The target is a bacterial DUF2958 domain-containing protein, and the sequence used here may be just one domain of it. The site of interest combines helices bearing aromatic side chains with loops that carry several acidic ones.

The target sequence is: MNSITSAALDQLPLSEIERVTFYKRDELTTDLISCEVCAANRDWFFHEEAQGWQLLLNHLAALPGFDADWFAAVSQPPFERSETIAYQRQ

The binder is a nanobody, which starts as: EVQLVESGGGLVQPGRSLTLSCAASGSTVSWSFSGWYRQAPGKQRELVAAIYYDLILYADSVKGRFTISRDNAKNSIYLQMNSLRPEDTALYYCARRPKYKRSDRYWGQGTQVTVSS

Structure prediction before any mutation:
């Protein structure tokens, strides 16, 4: 089981983050949201069922230009694939 | 086990208001997602309003008319529906998902809302 801790987030400093993408897969009864964080030398993958998901969201919200409306963008339409780029380093 | 019990549906005239309620029984679970869906005959189920952690979402068709709220002490969510229109006629379902658990969301049985003259 993946658990998101403050120690893990220390390994993902904001200065290394290049892109943040939220996405969901189309499922009949579940709209599970996942997050891909592309960093300088590796990609990170998270899902909303992980303990500490809110810690990740709080961490990413500090990025300059992070899209505060990402949840609305990724959530519609329900039960369909969708994705939204919440952050892209220039 | 957790059960969601919906109430507050009914037949109302256009322009009137209704409040839907959804109580979760027997649980102290923290919720990551709480939402209201609706399905009209022959149409796909659509998300009407949701609370996701600290974020709130409304479908464009209900913005300004509907308000979702939560009462953690009563383990309940509500949908205040104002200025009801015939197009709001549907079976309304609540759905909630626990934090930190790989699971499908829990669903209520649905409560019918009919808006007609």
């Amino acid at each position: 089981m993946n658990s998101i801790t403050s120690a893990a987030l220390d390994q993902l400093p904001l200065s290394e983050i290049e892109r943040v993408t939220f996405y969901k897969r189309d499922e009949l009864t579940t709209d599970l949201i996942s997050c891909e964080v592309c960093a300088a030398n590796r990609d990170w993958f998270f899902h909303e069922e992980a303990q500490g998901w809110q810690l990740l969201l709080n961490h990413l919200a500090a990025l300059p230009g992070f899209d505060a409306d990402w949840f609305a963008a990724v959530s519609q339409p329900p039960f369909e694939r969708s994705e939204t780029i919440a952050y892209q380093r220039q | 086990e957790v059960q969601l019990v919906e109430s507050g549906g009914g037949l109302v005239q256009p322009g009137r208001s209704l409040t839907l309620s959804c109580a979760a029984s027997g649980s102290t679970v923290s919720w990551s997602f709480s939402g209201w869906y609706r399905q009209a005959p022959g149409k796909q189920r659509e998300l009407v309003a949701a609370i996701y952690y600290d974020l709130i979402l409304y479908a464009d068709s209900v913005k300004g008319r509907f308000t979702i709220s939560r009462d953690n002490a009563k383990n309940s969510i509500y949908l205040q529906m104002n200025s009801l229109r015939p197009e709001d006629t549907a079976l309304y379902y609540c759905a909630r998902r626990p934090k930190y658990k790989r699971s499908d969301r829990y669903w209520g049985q649905g409560t019918q809302v009919t808006v007609s003259s």

Every structure and every effect on binding described here comes from computational prediction, not from measurement. Residues are numbered sequentially along each chain, without an antibody numbering scheme. Each variant is compared with its parent, the best design up to that point.

What happens when we change leucine 57 to valine in the binder's CDR2, where the leucine rests against the target's Phe71 and Ala72? Predicted binding is about the same, and the parent stays. Val57 reaches the same target residues, which suggests that a shorter hydrophobic side chain covers this patch about as well.

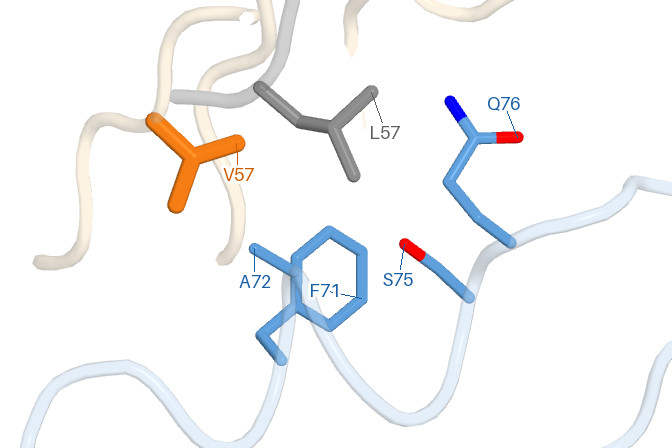
Leucine 57 to valine, with the old side chain in gray, the new one in orange, and the target's Phe71, Ala72, Ser75 and Gln76 in blue. The close-ups each come from a single predicted structure, whose polar contacts are dashed; the discussion ignores those that don't recur across predictions.

Also in CDR2, Tyr52 hydrogen-bonds to the target's Glu48 and Trp53 and lies against Glu48, Trp70 and Phe71. What should we expect from tyrosine 52 to asparagine? The variant is a poorer predicted binder and is set aside. It cannot be placed reliably on the target, so its contacts are unknown. Asparagine can form hydrogen bonds, but it is probably too short to reach the same partners, and it has no ring.

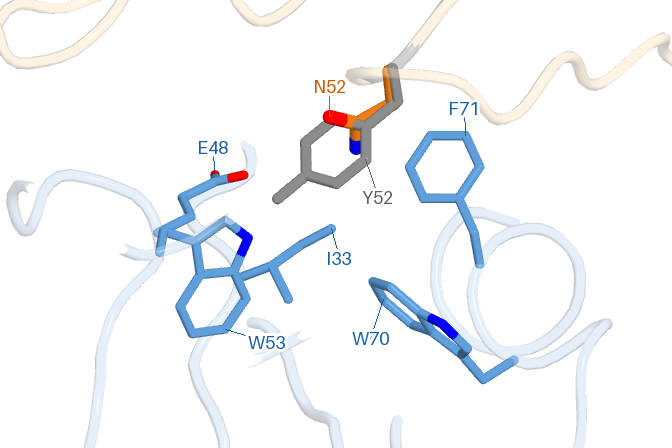
Tyrosine 52 to asparagine, overlaid on the parent's pose near the target's Glu48, Trp53, Trp70 and Phe71.

Over in CDR3, Lys101 makes no consistent contact with the target. What does reversing its charge, lysine 101 to glutamate, do? It gives a much better predicted binder, which becomes the parent. Glu101 only grazes the target's Glu49, so direct contacts do not explain the gain. One possibility is that an acidic residue steadies a loop otherwise crowded with lysines and arginines.

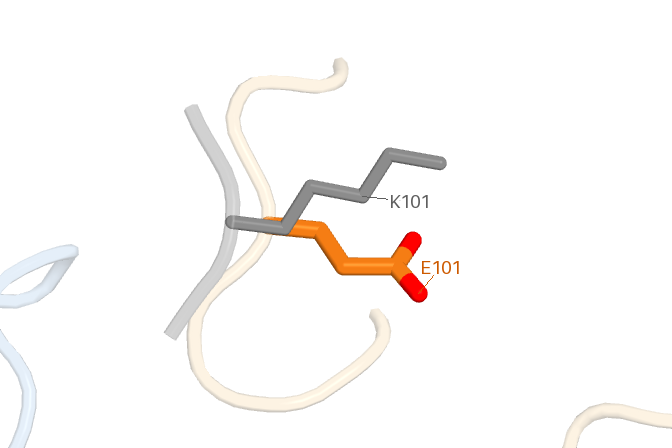
Lysine 101 to glutamate, with no target residue near enough to be drawn.

With Glu101 in place, the binder's Tyr52 keeps its earlier contacts and also touches the target's Ile33. How does tyrosine 52 to valine fare? This is a much poorer predicted binder, with no dependable bound arrangement, and the tyrosine stays. Valine is hydrophobic, but it presumably leaves much of the ring's space empty, and its side chain cannot hydrogen-bond to the target's Glu48 or Trp53.

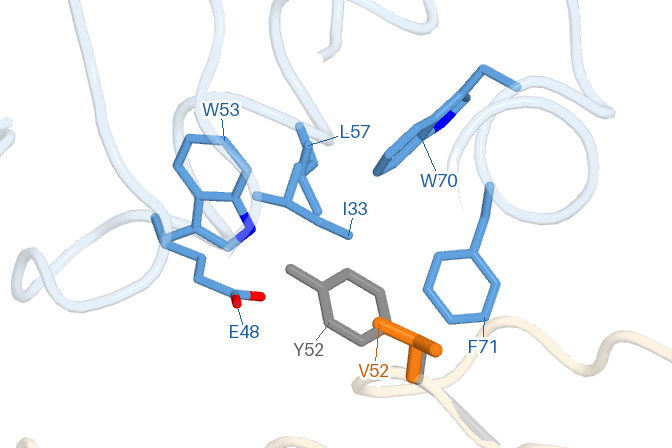
Tyrosine 52 to valine, overlaid on the parent's pose among the target's Ile33, Glu48, Trp53, Trp70 and Phe71.

And what of tyrosine 52 to asparagine in this parent, where the ring sits among the target's Ile33, Glu48, Trp70 and Phe71? The result is a much poorer predicted binder, and it is dropped. Its position on the target is again uncertain. Whatever Glu101 contributes in CDR3, it apparently cannot make up for losing the tyrosine in CDR2.

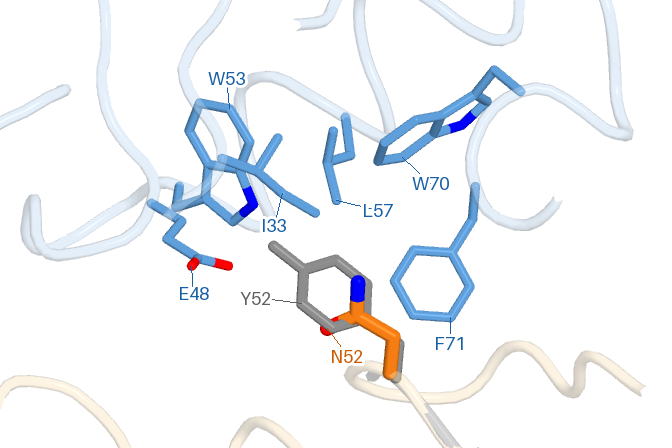
Tyrosine 52 to asparagine, laid onto the parent's pose beside the target's Ile33, Glu48, Trp53, Leu57, Trp70 and Phe71.

Arg105, in CDR3, forms a salt bridge with the target's Asp31. Which way does arginine 105 to tyrosine move the design? It makes a poorer predicted binder, so the arginine is retained. Tyr105 settles against the target's Thr30, but the salt bridge is gone. Contact from a neutral ring seems to be worth less on this loop than a pairing of opposite charges.

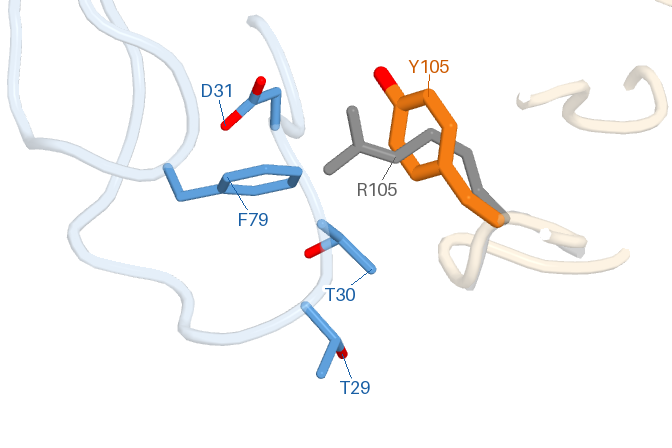
Arginine 105 to tyrosine, with the target's Thr29, Thr30, Asp31 and Phe79.

The binder's Tyr52 offers both a ring, against the target's Trp70 and Phe71, and hydrogen bonds, to Glu48 and Trp53. What follows from tyrosine 52 to phenylalanine, which keeps the ring and removes the hydroxyl? A much poorer predicted binder follows, and the parent stands. No bound geometry can be trusted for this variant. Since the hydroxyl is the only difference, its hydrogen bonds are probably central to seating CDR2.

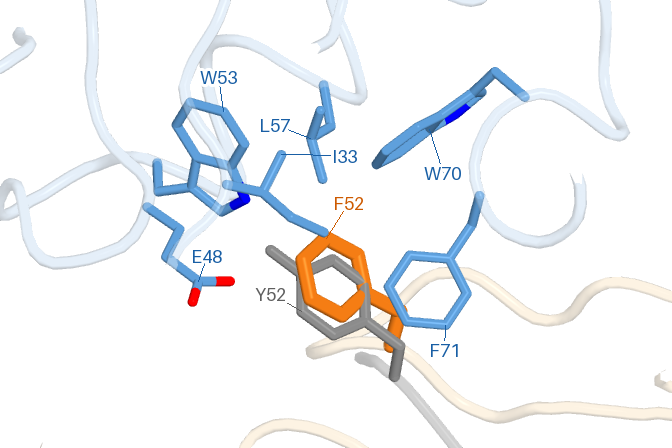
Tyrosine 52 to phenylalanine, among the target's Ile33, Glu48, Trp53, Trp70 and Phe71.

Next door, the binder's Tyr53 leans on the target's helical residues Trp53 and Gln54. How does the design respond to tyrosine 53 to leucine? It becomes a much poorer predicted binder, and the substitution is discarded. The complex is too uncertain to show what leucine touches. A flat aromatic ring may fit against the target's tryptophan in a way that a branched aliphatic group cannot.

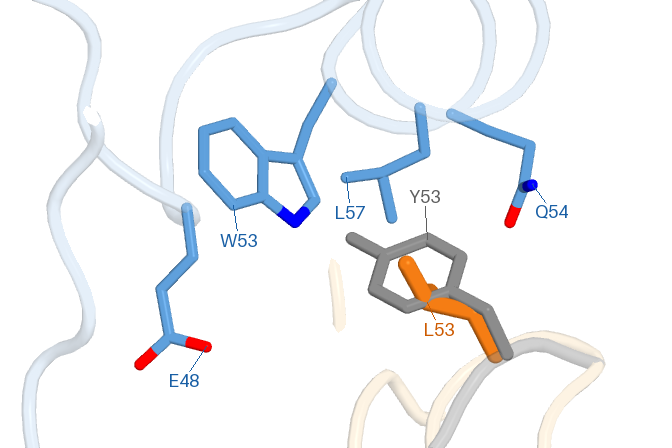
Tyrosine 53 to leucine, beside the target's Glu48, Trp53, Gln54 and Leu57.

What if that same contact with the target's Trp53 and Gln54 is given a charge, through tyrosine 53 to glutamate? This too is a much poorer predicted binder, lacking a well-defined place on the target, so Tyr53 remains. Repulsion from the target's nearby Glu48 could contribute. Neutral leucine also does badly, however, so loss of the tyrosine ring is the simpler explanation.

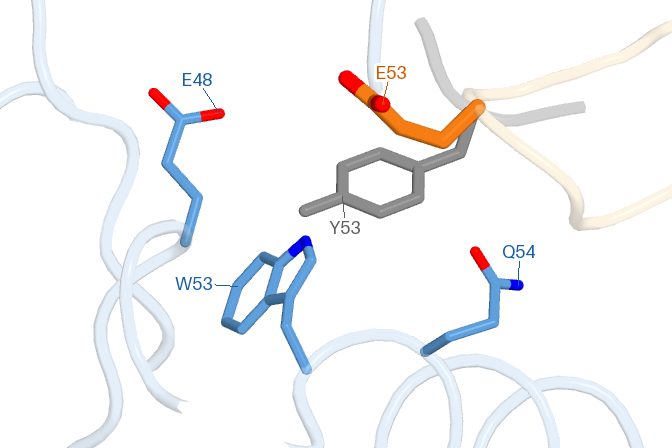
Tyrosine 53 to glutamate, beside the target's Glu48, Trp53 and Gln54.

Back in CDR3, Glu101 just brushes the target's Glu49. What comes of glutamate 101 to arginine? The variant is a much poorer predicted binder, and glutamate is kept. We might expect arginine to pair with Glu49, yet no reliable complex emerges. Together with the lysine comparison, this suggests that positive charge is unwelcome at position 101, perhaps because of the binder's own basic residues around it.

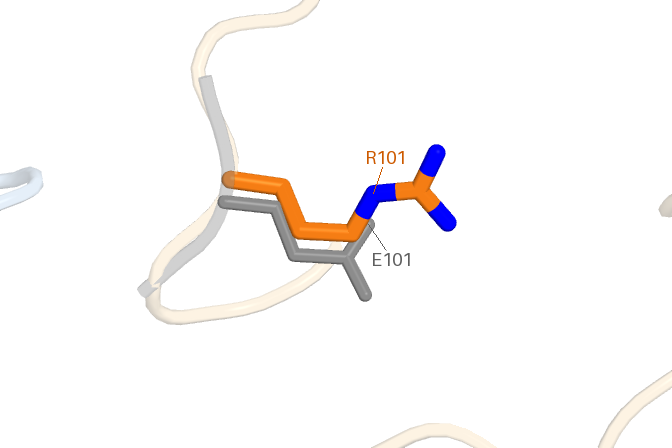
Glutamate 101 to arginine, with no target residue close enough to appear.

Consider again the salt bridge from the binder's Arg105 to the target's Asp31. What is the effect of arginine 105 to glutamate? We get a much poorer predicted binder, and the parent is unchanged. Glu105 finds no lasting partner. In the binder's framework, Tyr37 also loses contact with the target's Phe79, and Leu47 loses its backbone hydrogen bond to Gln76. Repulsion from Asp31 may shift this whole side of the interface, which would explain why glutamate costs more than neutral tyrosine.

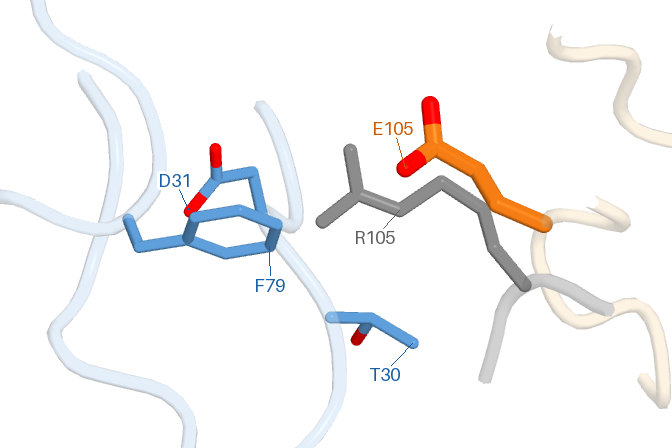
Arginine 105 to glutamate, with the target's Thr30, Asp31 and Phe79.

Ala59, toward the end of CDR2, is in only faint contact with the target's Gln76. Where does alanine 59 to proline leave us? With a much poorer predicted binder, which is not carried forward. Its placement is unresolved, and so light an original contact hardly explains the loss. Proline restricts the backbone and removes its amide hydrogen, so it may distort the segment that supports CDR2.

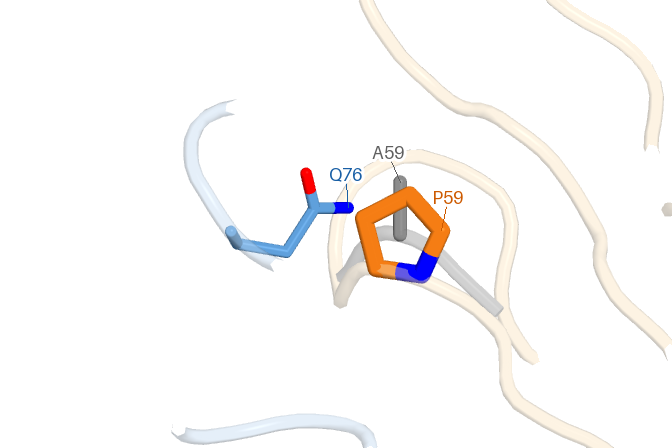
Alanine 59 to proline, overlaid on the parent's pose near the target's Gln76.

Arg97, near the start of CDR3, lies against the target's Glu48 and forms salt bridges with Glu48 and Glu49. How does arginine 97 to lysine, which preserves the charge, compare? It is a better predicted binder and takes over as the parent. Lys97 now runs alongside Glu49 and pairs with it, giving up Glu48. Its smaller charged group may fit this acidic loop more comfortably, although the contacts alone do not show why.

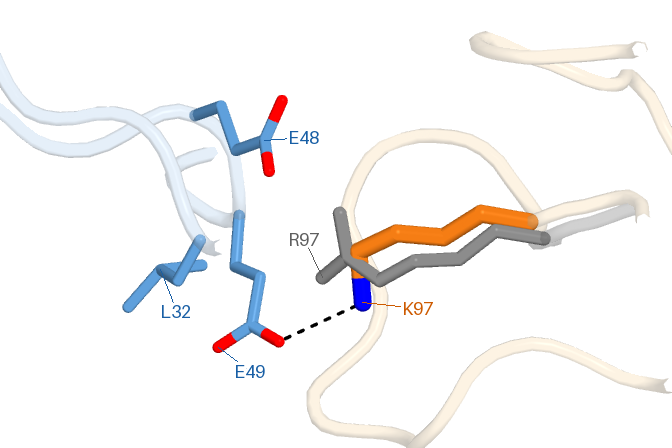
Arginine 97 to lysine, with the target's Leu32, Glu48 and Glu49.

In this parent, the binder's Glu101 still only skims the target's Glu49. What does a neutral aromatic substitution, glutamate 101 to tyrosine, bring? The design is a poorer predicted binder, so Glu101 stays. Tyr101 touches Glu49 just as lightly, leaving the difference unexplained by contacts. Glutamate has now outdone both basic and neutral alternatives, which points to a benefit from the negative charge itself.

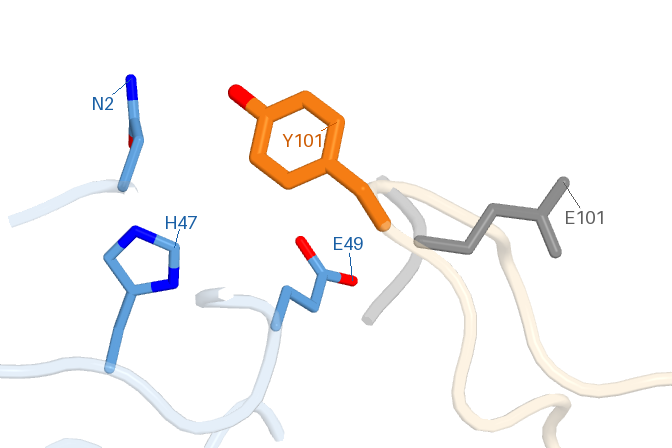
Glutamate 101 to tyrosine, with the target's Asn2, His47 and Glu49.

Further along CDR3, Ser103 makes a backbone hydrogen bond to the target's Glu49. What happens on removing its side chain, serine 103 to glycine? A better predicted binder results, and it becomes the parent. Gly103 keeps the backbone bond. Elsewhere, the binder's Tyr53 gains contact with the target's Leu57, and the binder's Lys99 gains a hydrogen bond to the target's Gln54. Glycine allows backbone angles that other residues resist, and may let the loops settle closer to that helix.

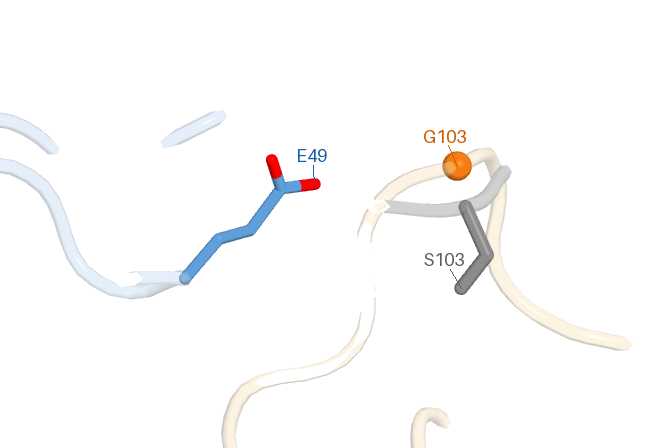
Serine 103 to glycine, beside the target's Glu49.

The binder's Tyr52 now hydrogen-bonds to the target's Glu48 and Trp53 while resting on Trp70 and Phe71. How does tyrosine 52 to aspartate turn out? It is a much poorer predicted binder, without a settled orientation on the target, and is rejected. Aspartate is short and lacks the ring, and it would probably bring negative charge close to Glu48.

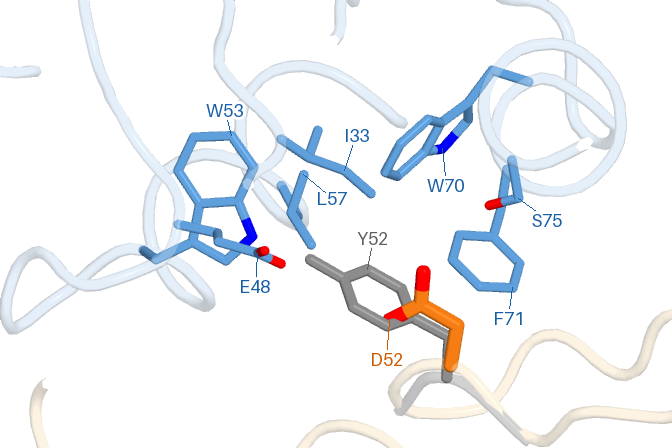
Tyrosine 52 to aspartate, overlaid on the parent's pose among the target's Ile33, Glu48, Trp53, Trp70 and Phe71.

What about the opposite charge, tyrosine 52 to arginine, at that same contact with the target's Glu48, Trp53, Trp70 and Phe71? Once more we have a much poorer predicted binder with no trustworthy bound structure, and the parent holds. Arginine could in principle pair with Glu48, but a long, flexible, charged chain is probably a bad substitute for a rigid ring among these aromatic residues.

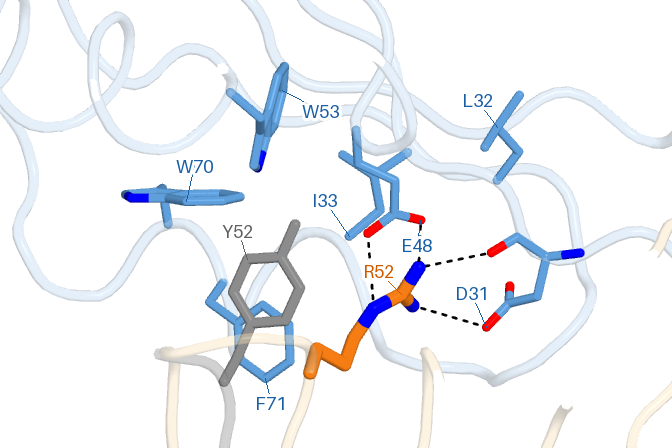
Tyrosine 52 to arginine, with the target's Asp31, Ile33, Glu48, Trp53, Trp70 and Phe71.

The best design of the series carries lysine 101 to glutamate, arginine 97 to lysine and serine 103 to glycine. It is a much better predicted binder than the starting nanobody, and its interface is modelled with confidence.

Its sequence is: EVQLVESGGGLVQPGRSLTLSCAASGSTVSWSFSGWYRQAPGKQRELVAAIYYDLILYADSVKGRFTISRDNAKNSIYLQMNSLRPEDTALYYCARKPKYERGDRYWGQGTQVTVSS

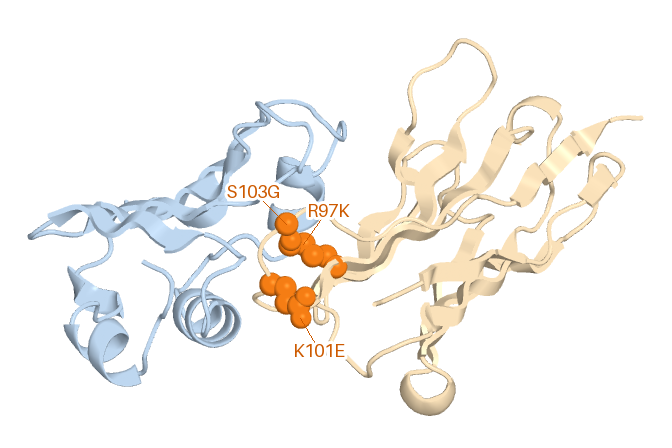
The whole final complex, with the target in pale blue, the binder in pale orange, and the side chains that differ from the start as orange spheres.

So what does this target want from a binder? In CDR2, the predictions favor tyrosine at position 52, with its ring against the target's Trp70 and Phe71 and its hydrogen bonds to Glu48 and Trp53. They favor another tyrosine at 53, against the target's Trp53, Gln54 and Leu57. Binder position 57 accepts either leucine or valine.

In CDR3, the predictions favor positive charge where it has a definite partner: Lys97 with the target's Glu49, and Arg105 with its Asp31. Position 101, which hardly meets the target, does best with glutamate, and position 103, which binds through its backbone, does better with glycine than serine. The modelled interface also includes the binder's Tyr100 along the target's Ala50 to Trp53, its Phe33 on the target's Phe71, and its framework residues Tyr37, Arg45, Leu47 and Trp107 around the target's Gln76, Pro78 and Phe79, though no variant tests these positions.

The predictions argue against replacing either Tyr52 or Tyr53, even with phenylalanine at 52, and against proline at 59, a basic residue at 101, or loss of the positive charge at 105.